# Mutating a minibinder against a PhoD-like phosphatase

The target is a PhoD-like phosphatase metallophosphatase domain-containing protein from Verrucomicrobiota.

Target sequence: MHERQAIQSWLGENQIEGVVLIGGDIHVSRLLKYDTVKQVGYPLYQFISSPMHGSVIPSLNVPHPALVQSAEEPFIFLKLSIDSTVTPATLRGAWMNRDGETIFTVDTNRHELSRQKHPIQTKD

Starting binder: QEIEVYRLKLESGEVVVLLRPDGFPILILSESEKVEVYNPRDAAEVEVDGSVVLVATTGNRSEIFFPSSEDPDFDELLAVADRQLREFLRRNQ

The predicted pose of the binder on its target:
Amino acid sequence: MHERQAIQSWLGENQIEGVVLIGGDIHVSRLLKYDTVKQVGYPLYQFISSPMHGSVIPSLNVPHPALVQSAEEPFIFLKLSIDSTVTPATLRGAWMNRDGETIFTVDTNRHELSRQKHPIQTKD
Amino acid sequence: QEIEVYRLKLESGEVVVLLRPDGFPILILSESEKVEVYNPRDAAEVEVDGSVVLVATTGNRSEIFFPSSEDPDFDELLAVADRQLREFLRRNQ
Repeated sequence: MHERQAIQSWLGENQIEGVVLIGGDIHVSRLLKYDTVKQVGYPLYQFISSPMHGSVIPSLNVPHPALVQSAEEPFIFLKLSIDSTVTPATLRGAWMNRDGETIFTVDTNRHELSRQKHPIQTKD
Repeated sequence: QEIEVYRLKLESGEVVVLLRPDGFPILILSESEKVEVYNPRDAAEVEVDGSVVLVATTGNRSEIFFPSSEDPDFDELLAVADRQLREFLRRNQ
């Protein structure tokens, strides 16, 4: 989708660091991690929670190269926990059910979400 | 505390930038036309029109919740968030 590319270009051109993306336009819960080091300077995570009503659309849970995790149960909400008492500061995303139980999590930090020298990659 | 919200209108939707929750800019890709940000210290008084973002912070630790006010179980989700926020604040005193 062209809009994701526009967001990546905007972040890279303005050298904005530490960004995570919340939401999206599908009716399943997903954790995505985009390989955006060239465009943005660091990888971008996107956290999508299902609709908080009971309507999940499993047919929209199609494969995606950036997909790390998915959940098709309804009534999932997202919690982010940020801790700046440590260096690098940490961020945890947690997908939670109505009982407050965690379904899955992801951990990242301000070092991972900051511009870094690229490791030299061997292509081919 | 100090939470800055920027809204960027794109041709196919809206991007909301939530700044300064402990130095992690958060971009919200809204499915609705309206996203409201509330301080959850007064969560029982939250009146919402569209999606809601609840933020609690101690200045160097934050928790951020994304319940939807359009969910018919919204009051139950607020109760879950309130319990989690009270425990967060208790642990970080």

All structures and effects on binding here are computed predictions, not measurements.

## Isoleucine in place of Phe24, glutamine of Phe65, isoleucine of Ser68, lysine of Gln84

Binder Phe24 nestles among target residues including Ile82 and Leu91. Phe65 touches target Phe77 and Lys79, Ser68 meets target Met52, and Gln84 hydrogen-bonds to target Lys79 and Gly100. What happens when all four change?

Prediction: The complex is greatly destabilized, with no reliable binding arrangement. Lost aromatic packing or repulsion from target Lys79 may contribute, but no mutation is isolated.

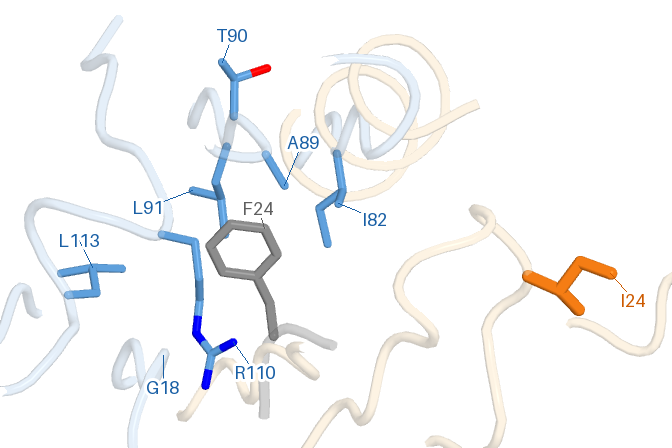
Isoleucine (orange) in place of Phe24 (gray), overlaid on the earlier pose, with target residues including Ile82 and Leu91 (blue). Here and below, any dashes link polar atoms that lie close in one sampled model; the description keeps to bonds found in a majority of the models.

## Glutamine in place of Leu77

Leu77, on the binder's helix, rests against target Phe77 and Arg98. Does a polar amide suit this spot?

Prediction: Glutamine stabilizes the complex and enters the working design. It still touches target Phe77 and adds a hydrogen bond to the target's Phe75 backbone, which leucine's side chain cannot make. That probably helps, as may a new contact between binder Pro72 and target Phe75.

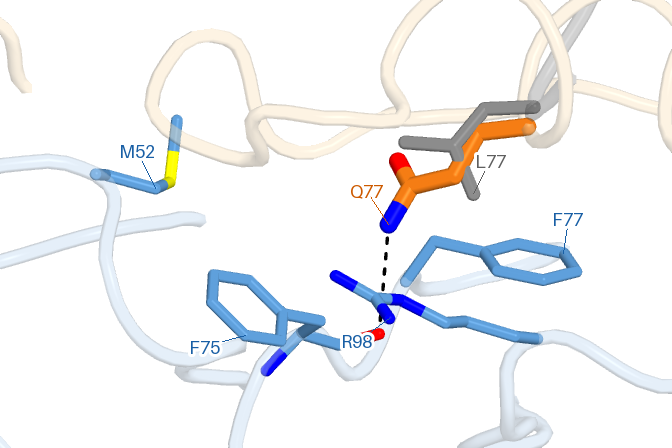
Glutamine in place of Leu77, with target Phe75, Phe77 and Arg98.

## Valine in place of Phe66, phenylalanine of Ser68, glutamate of Gln84

On a binder strand, Phe66 contacts target Ile22, Leu78 and Leu80, while Ser68 hydrogen-bonds to the target's Pro51 backbone. Binder Gln84 bonds to target Lys79. Can the aromatic ring move along the strand?

Prediction: This variant destabilizes the complex. Phe68 reaches target Met52 and its neighbors, but Val66 misses target Leu80, and both side-chain hydrogen bonds vanish. The losses apparently outweigh the new packing.

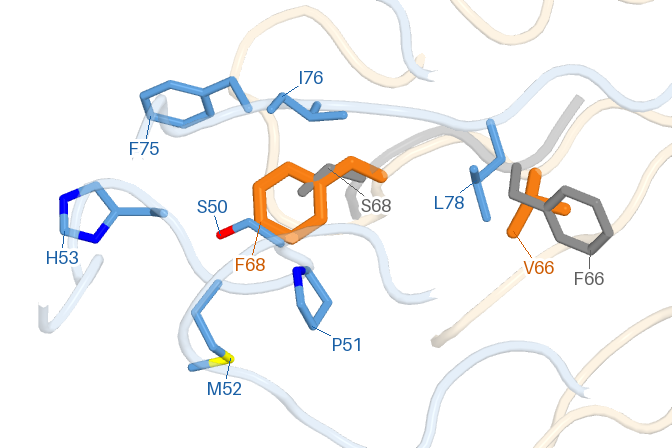
Valine and phenylalanine in place of Phe66 and Ser68, with target Met52, Phe75 and Leu78.

## Alanine in place of Ser62

The binder's strand residue Ser62 pairs with target Ile82, backbone to backbone. Does its hydroxyl matter?

Prediction: Removing it strongly destabilizes the complex. Alanine keeps the pairing, but the binder shifts and its Pro25 loses a backbone bond to target Val20. The local contacts do not explain why.

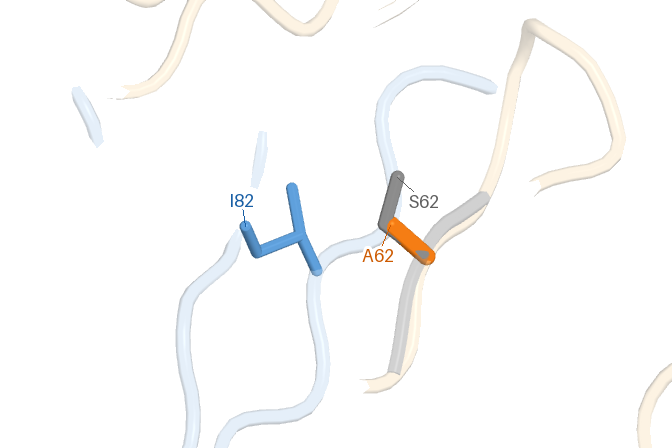
Alanine in place of Ser62, beside target Ile82.

## Arginine in place of Glu76

Glu76, on the binder's helix, has no lasting target contact in the working design. What does reversing its charge do?

Prediction: Stability is about unchanged, so glutamate stays. Arg76 forms a salt bridge with target Asp99 while binder Asp73 loses one with target Arg98, plausibly an even trade.

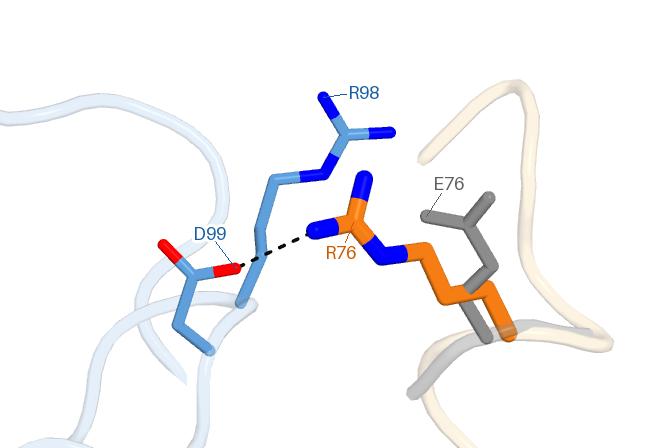
Arginine in place of Glu76, with target Arg98 and Asp99.

## Valine in place of Pro72

Pro72, in a binder loop, leans on target Phe75. Can another small hydrophobic residue substitute?

Prediction: Valine destabilizes the complex severely. It finds no steady partner, and binder Asp71 loses its salt bridge to target Arg98. Proline's rigid ring may hold this loop in position.

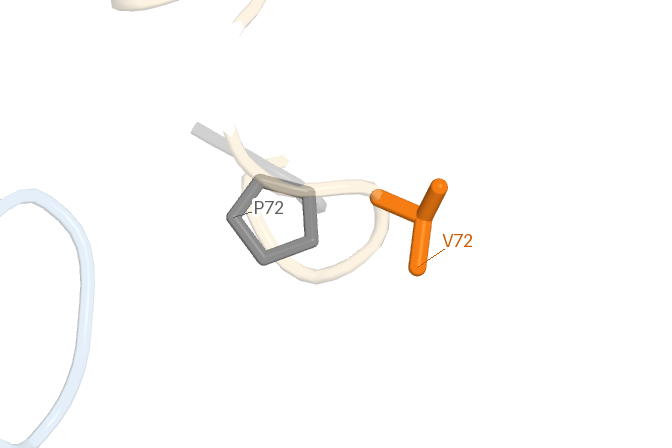
Valine in place of Pro72, with the old binder overlaid on the new pose.

## Methionine in place of Leu29, alanine of Ser30, aspartate of Glu63, asparagine of Ile64

On one binder strand, Leu29 pairs with target Ile22 and Ser30 grazes target His53. On another, Glu63 hydrogen-bonds to target Ser81, and Ile64 pairs and packs with target Leu80. How does altering both strands fare?

Prediction: Destabilization is large, and the binder cannot be placed with confidence. A shorter acid at 63 or a polar group against target Leu80 could be responsible, though the effects cannot be separated.

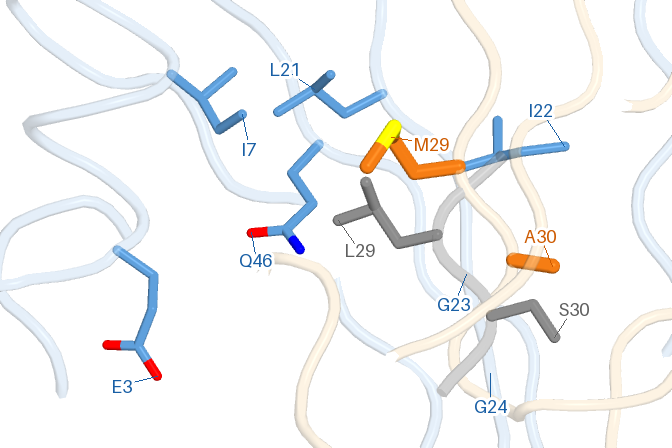
Methionine and alanine in place of Leu29 and Ser30, with target Ile7, Leu21 and Ile22.

## Phenylalanine in place of Glu63

Binder Glu63 both touches and hydrogen-bonds to target Ser81. Would an aromatic ring serve there?

Prediction: This mutation alone greatly destabilizes the complex, leaving no dependable docked structure. The ring cannot replace the hydrogen bond, suggesting that this site prefers a polar partner.

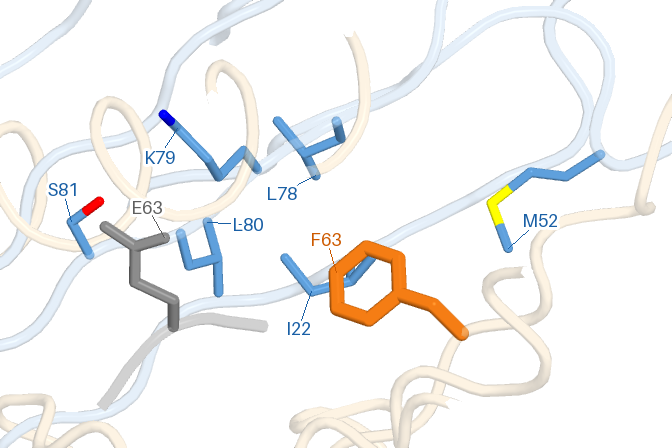
Phenylalanine in place of Glu63, overlaid on the earlier pose, with target Lys79 and Ser81.

## Proline in place of Ile26

Ile26, on a binder strand, lies against target Ile22 and Leu80. How does proline compare?

Prediction: It sharply destabilizes the complex. Pro26 makes no persistent target contact, and the binder moves. Lacking a backbone NH, proline probably distorts the strand as well as giving up hydrophobic packing.

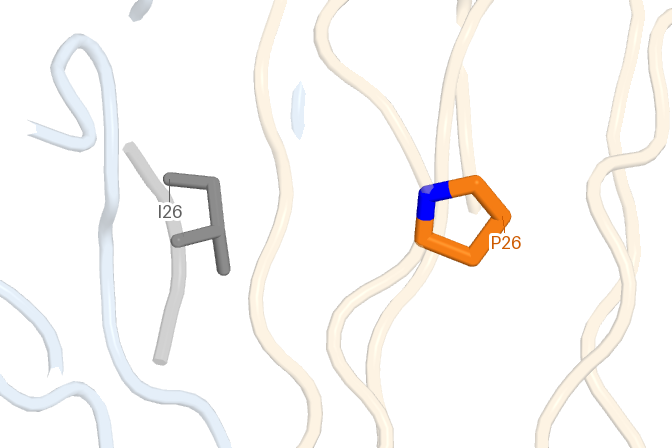
Proline in place of Ile26, with the old binder overlaid on the new pose.

## Isoleucine in place of Pro25, alanine of Glu33, tryptophan of Pro67

In the binder's loops, Pro25 touches target Gly18 and Val19 and pairs with target Val20, while Glu33 skims target Met52 and His53. Binder Pro67 just reaches target Phe77. Does more hydrophobic surface help?

Prediction: The combination destabilizes the complex. Ile25 adds a backbone bond to target Gly18 and Trp67 meets target Phe77, but binder Phe66 and Ser68 lose contacts. Bulky tryptophan may disturb these strand neighbors.

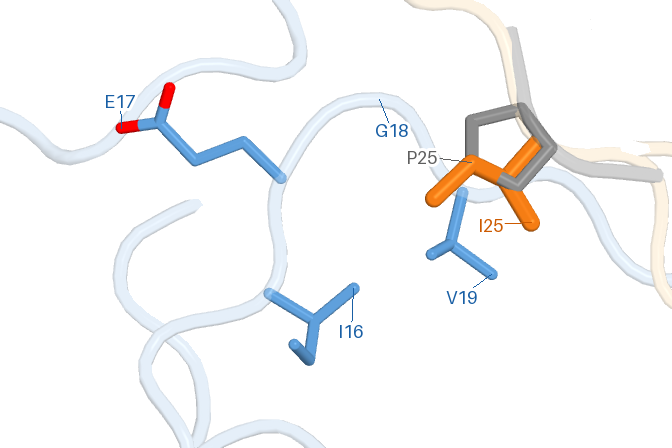
Isoleucine in place of Pro25, with target Gly18 and Val19.

## Proline in place of Asp22, glycine of Phe24, glutamate of Asp73

All three occupy binder loops: Asp22 touches target Ser84, Phe24 covers the patch around target Ile82 and Leu91, and Asp73 forms a salt bridge with target Arg98. What follows from reshaping these loops?

Prediction: The variant stabilizes the complex and becomes the working design. Pro22 and Gly24 only brush target Ser84, and Glu73 touches target Arg98 without the bridge. The binder shifts, bringing its Leu10 onto target Trp10 and its Pro21 onto target Ile82. This reseating may repay the lost aromatic contacts.

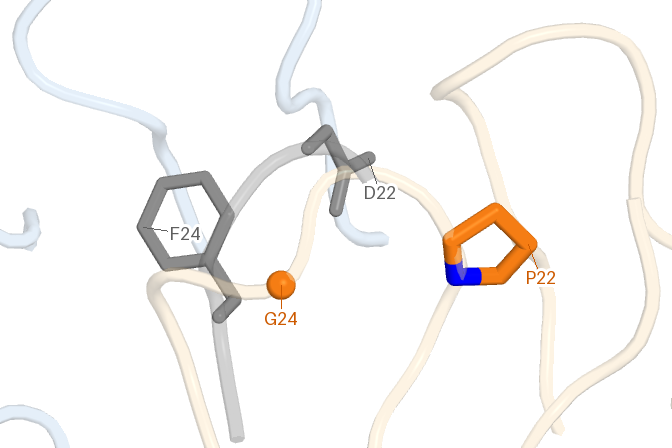
Proline and glycine in place of Asp22 and Phe24, with the old binder overlaid on the new pose.

## Tyrosine in place of Ser68

Binder Ser68 now makes only glancing contact with target Met52. What would a larger side chain do?

Prediction: Tyrosine strongly destabilizes the complex. It scarcely reaches target Ser49 and Ser50, while binder Asp71 loses its bridge to target Arg98 and binder Pro72 leaves target Phe75. Bulk here seems to dislodge the adjoining loop.

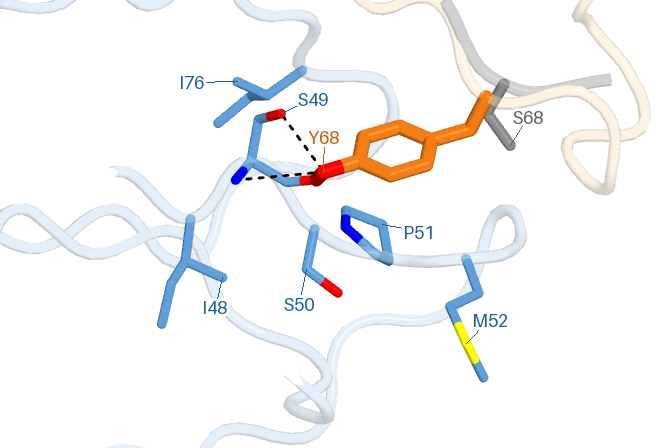
Tyrosine in place of Ser68, with target Ser49, Ser50 and Met52.

## Leucine in place of Pro25 and Pro67, arginine of Glu76, isoleucine of Val80

Binder Pro25 now contacts target Ala89 and Arg110. Binder Pro67 and Glu76 lack steady partners, and Val80 grazes target Phe77 and Arg98. Do longer side chains suit these positions?

Prediction: Together they stabilize the complex, and all four are kept. Leu25 meets target Ile82 and Leu91, Leu67 and Ile80 both reach target Phe77, and Arg76 bonds to target Asp99 and the target's Arg98 backbone. Fuller hydrophobic packing probably contributes, since arginine alone made little difference earlier.

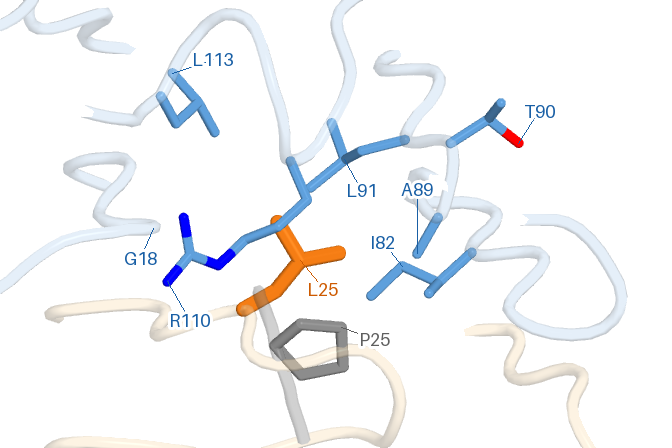
Leucine in place of Pro25, with target Ile82, Leu91 and Arg110.

## Isoleucine in place of Leu27 and Pro72, alanine of Arg76, lysine of Ile80

Binder Leu27 touches target Leu80, and Pro72 touches target His53 and Phe75. Binder Arg76 and Ile80 cover the area around target Phe77 and Asp99. How do these replacements compare?

Prediction: They destabilize the complex. Ile27 gains target Ile22, but Ile72 misses target Phe75, Ala76 loses contact, and Lys80 trades packing for a bond to the target's Arg98 backbone. A looser grip by the loop and helix is a likely cause.

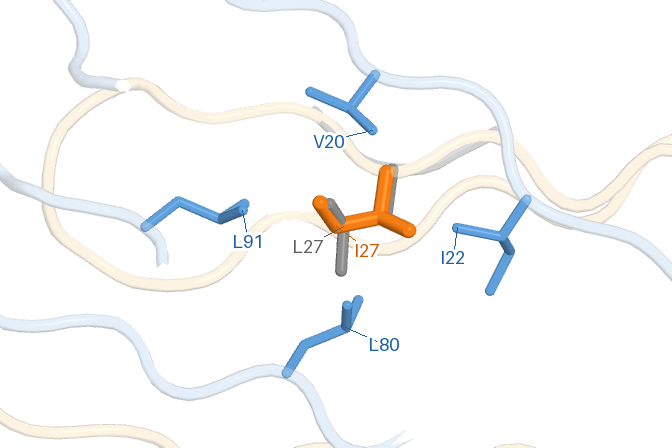
Isoleucine in place of Leu27, with target Ile22 and Leu80.

## Lysine in place of Glu14, valine of Ile26, glutamine of Asn60

On the binder's strands, Glu14 sits near the like-charged target Glu3, and Ile26 now pairs with target Gly18 and Val20. The binder's loop residue Asn60 contacts target Ser84 and Thr85. What does a charge reversal with two conservative mutations achieve?

Prediction: Stability hardly changes, and the working design stands. Val26 and Gln60 preserve the backbone bonds. Lys14 forms a salt bridge with target Glu3, perhaps worth little in competition with water.

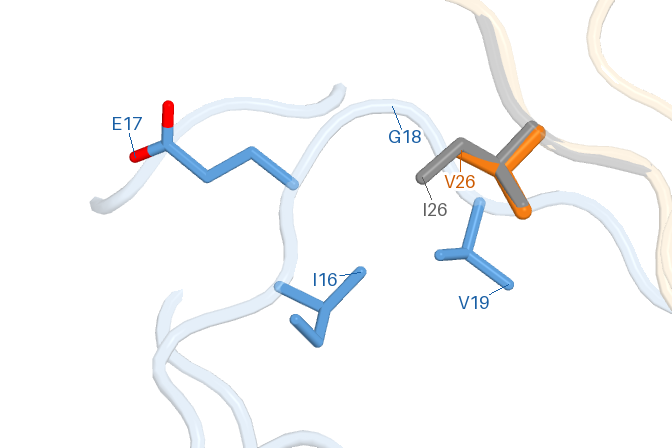
Valine in place of Ile26, with target Gly18 and Val19.

## Glutamine in place of Pro22, aspartate of Glu73, tyrosine of Arg76

Binder Pro22 lightly touches target Ile82 and Ser84, while binder Glu73 and Arg76 form salt bridges with target Arg98 and Asp99, respectively. How does the complex respond?

Prediction: It is destabilized, and the binder shifts. Gln22 has no steady contact, Asp73 keeps its bridge, and Tyr76 merely rests on target Arg98. Losing arginine's bonds or proline's rigidity may be responsible.

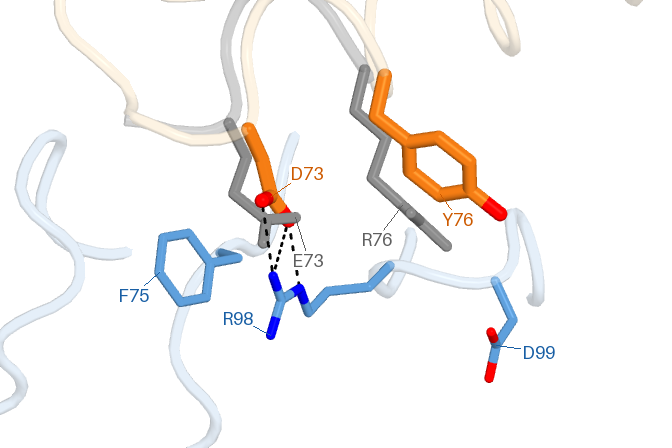
Aspartate and tyrosine in place of Glu73 and Arg76, with target Phe75, Arg98 and Asp99.

## What this target wants

The best design carries Pro22, Gly24, Leu25, Leu67, Glu73, Arg76, Gln77 and Ile80, which together are predicted to stabilize the complex greatly relative to the start.

Final binder: QEIEVYRLKLESGEVVVLLRPPGGLILILSESEKVEVYNPRDAAEVEVDGSVVLVATTGNRSEIFFLSSEDPEFDRQLAIADRQLREFLRRNQ

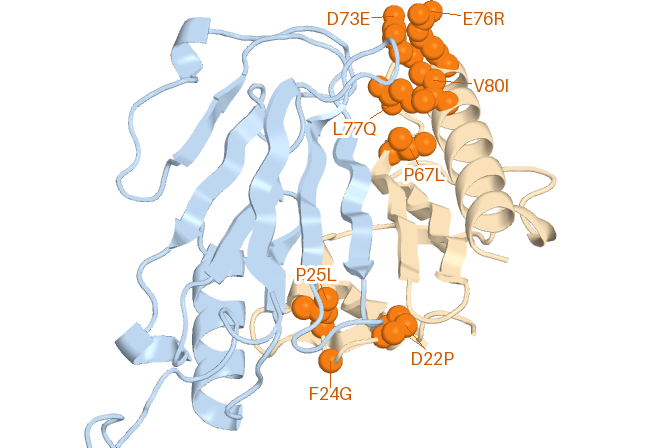
The final complex, with the target pale blue, the binder pale orange and mutated side chains as orange spheres.

The predictions favor two stretches of backbone pairing: binder positions 26, 28 and 30 along target Gly18 to Ile22, and binder positions 60, 62, 64 and 66 along target Leu78 to Ser84. Hydrophobic side chains at binder positions 25, 27 and 66 cover target Ile22, Leu80, Ile82 and Leu91, while those at 65, 67 and 80 surround target Phe77.

Around this core, the favored binder keeps serine at 62, proline at 72 and glutamate at 63, the last facing target Lys79 and Ser81. It offers an amide at 77 to the target's Phe75 backbone, and an acid at 73 and arginine at 76 to target Arg98 and Asp99, though an added salt bridge need not bring a gain. The predictions argue against proline in the strand at 26, an aromatic ring at 63 and bulk at 68.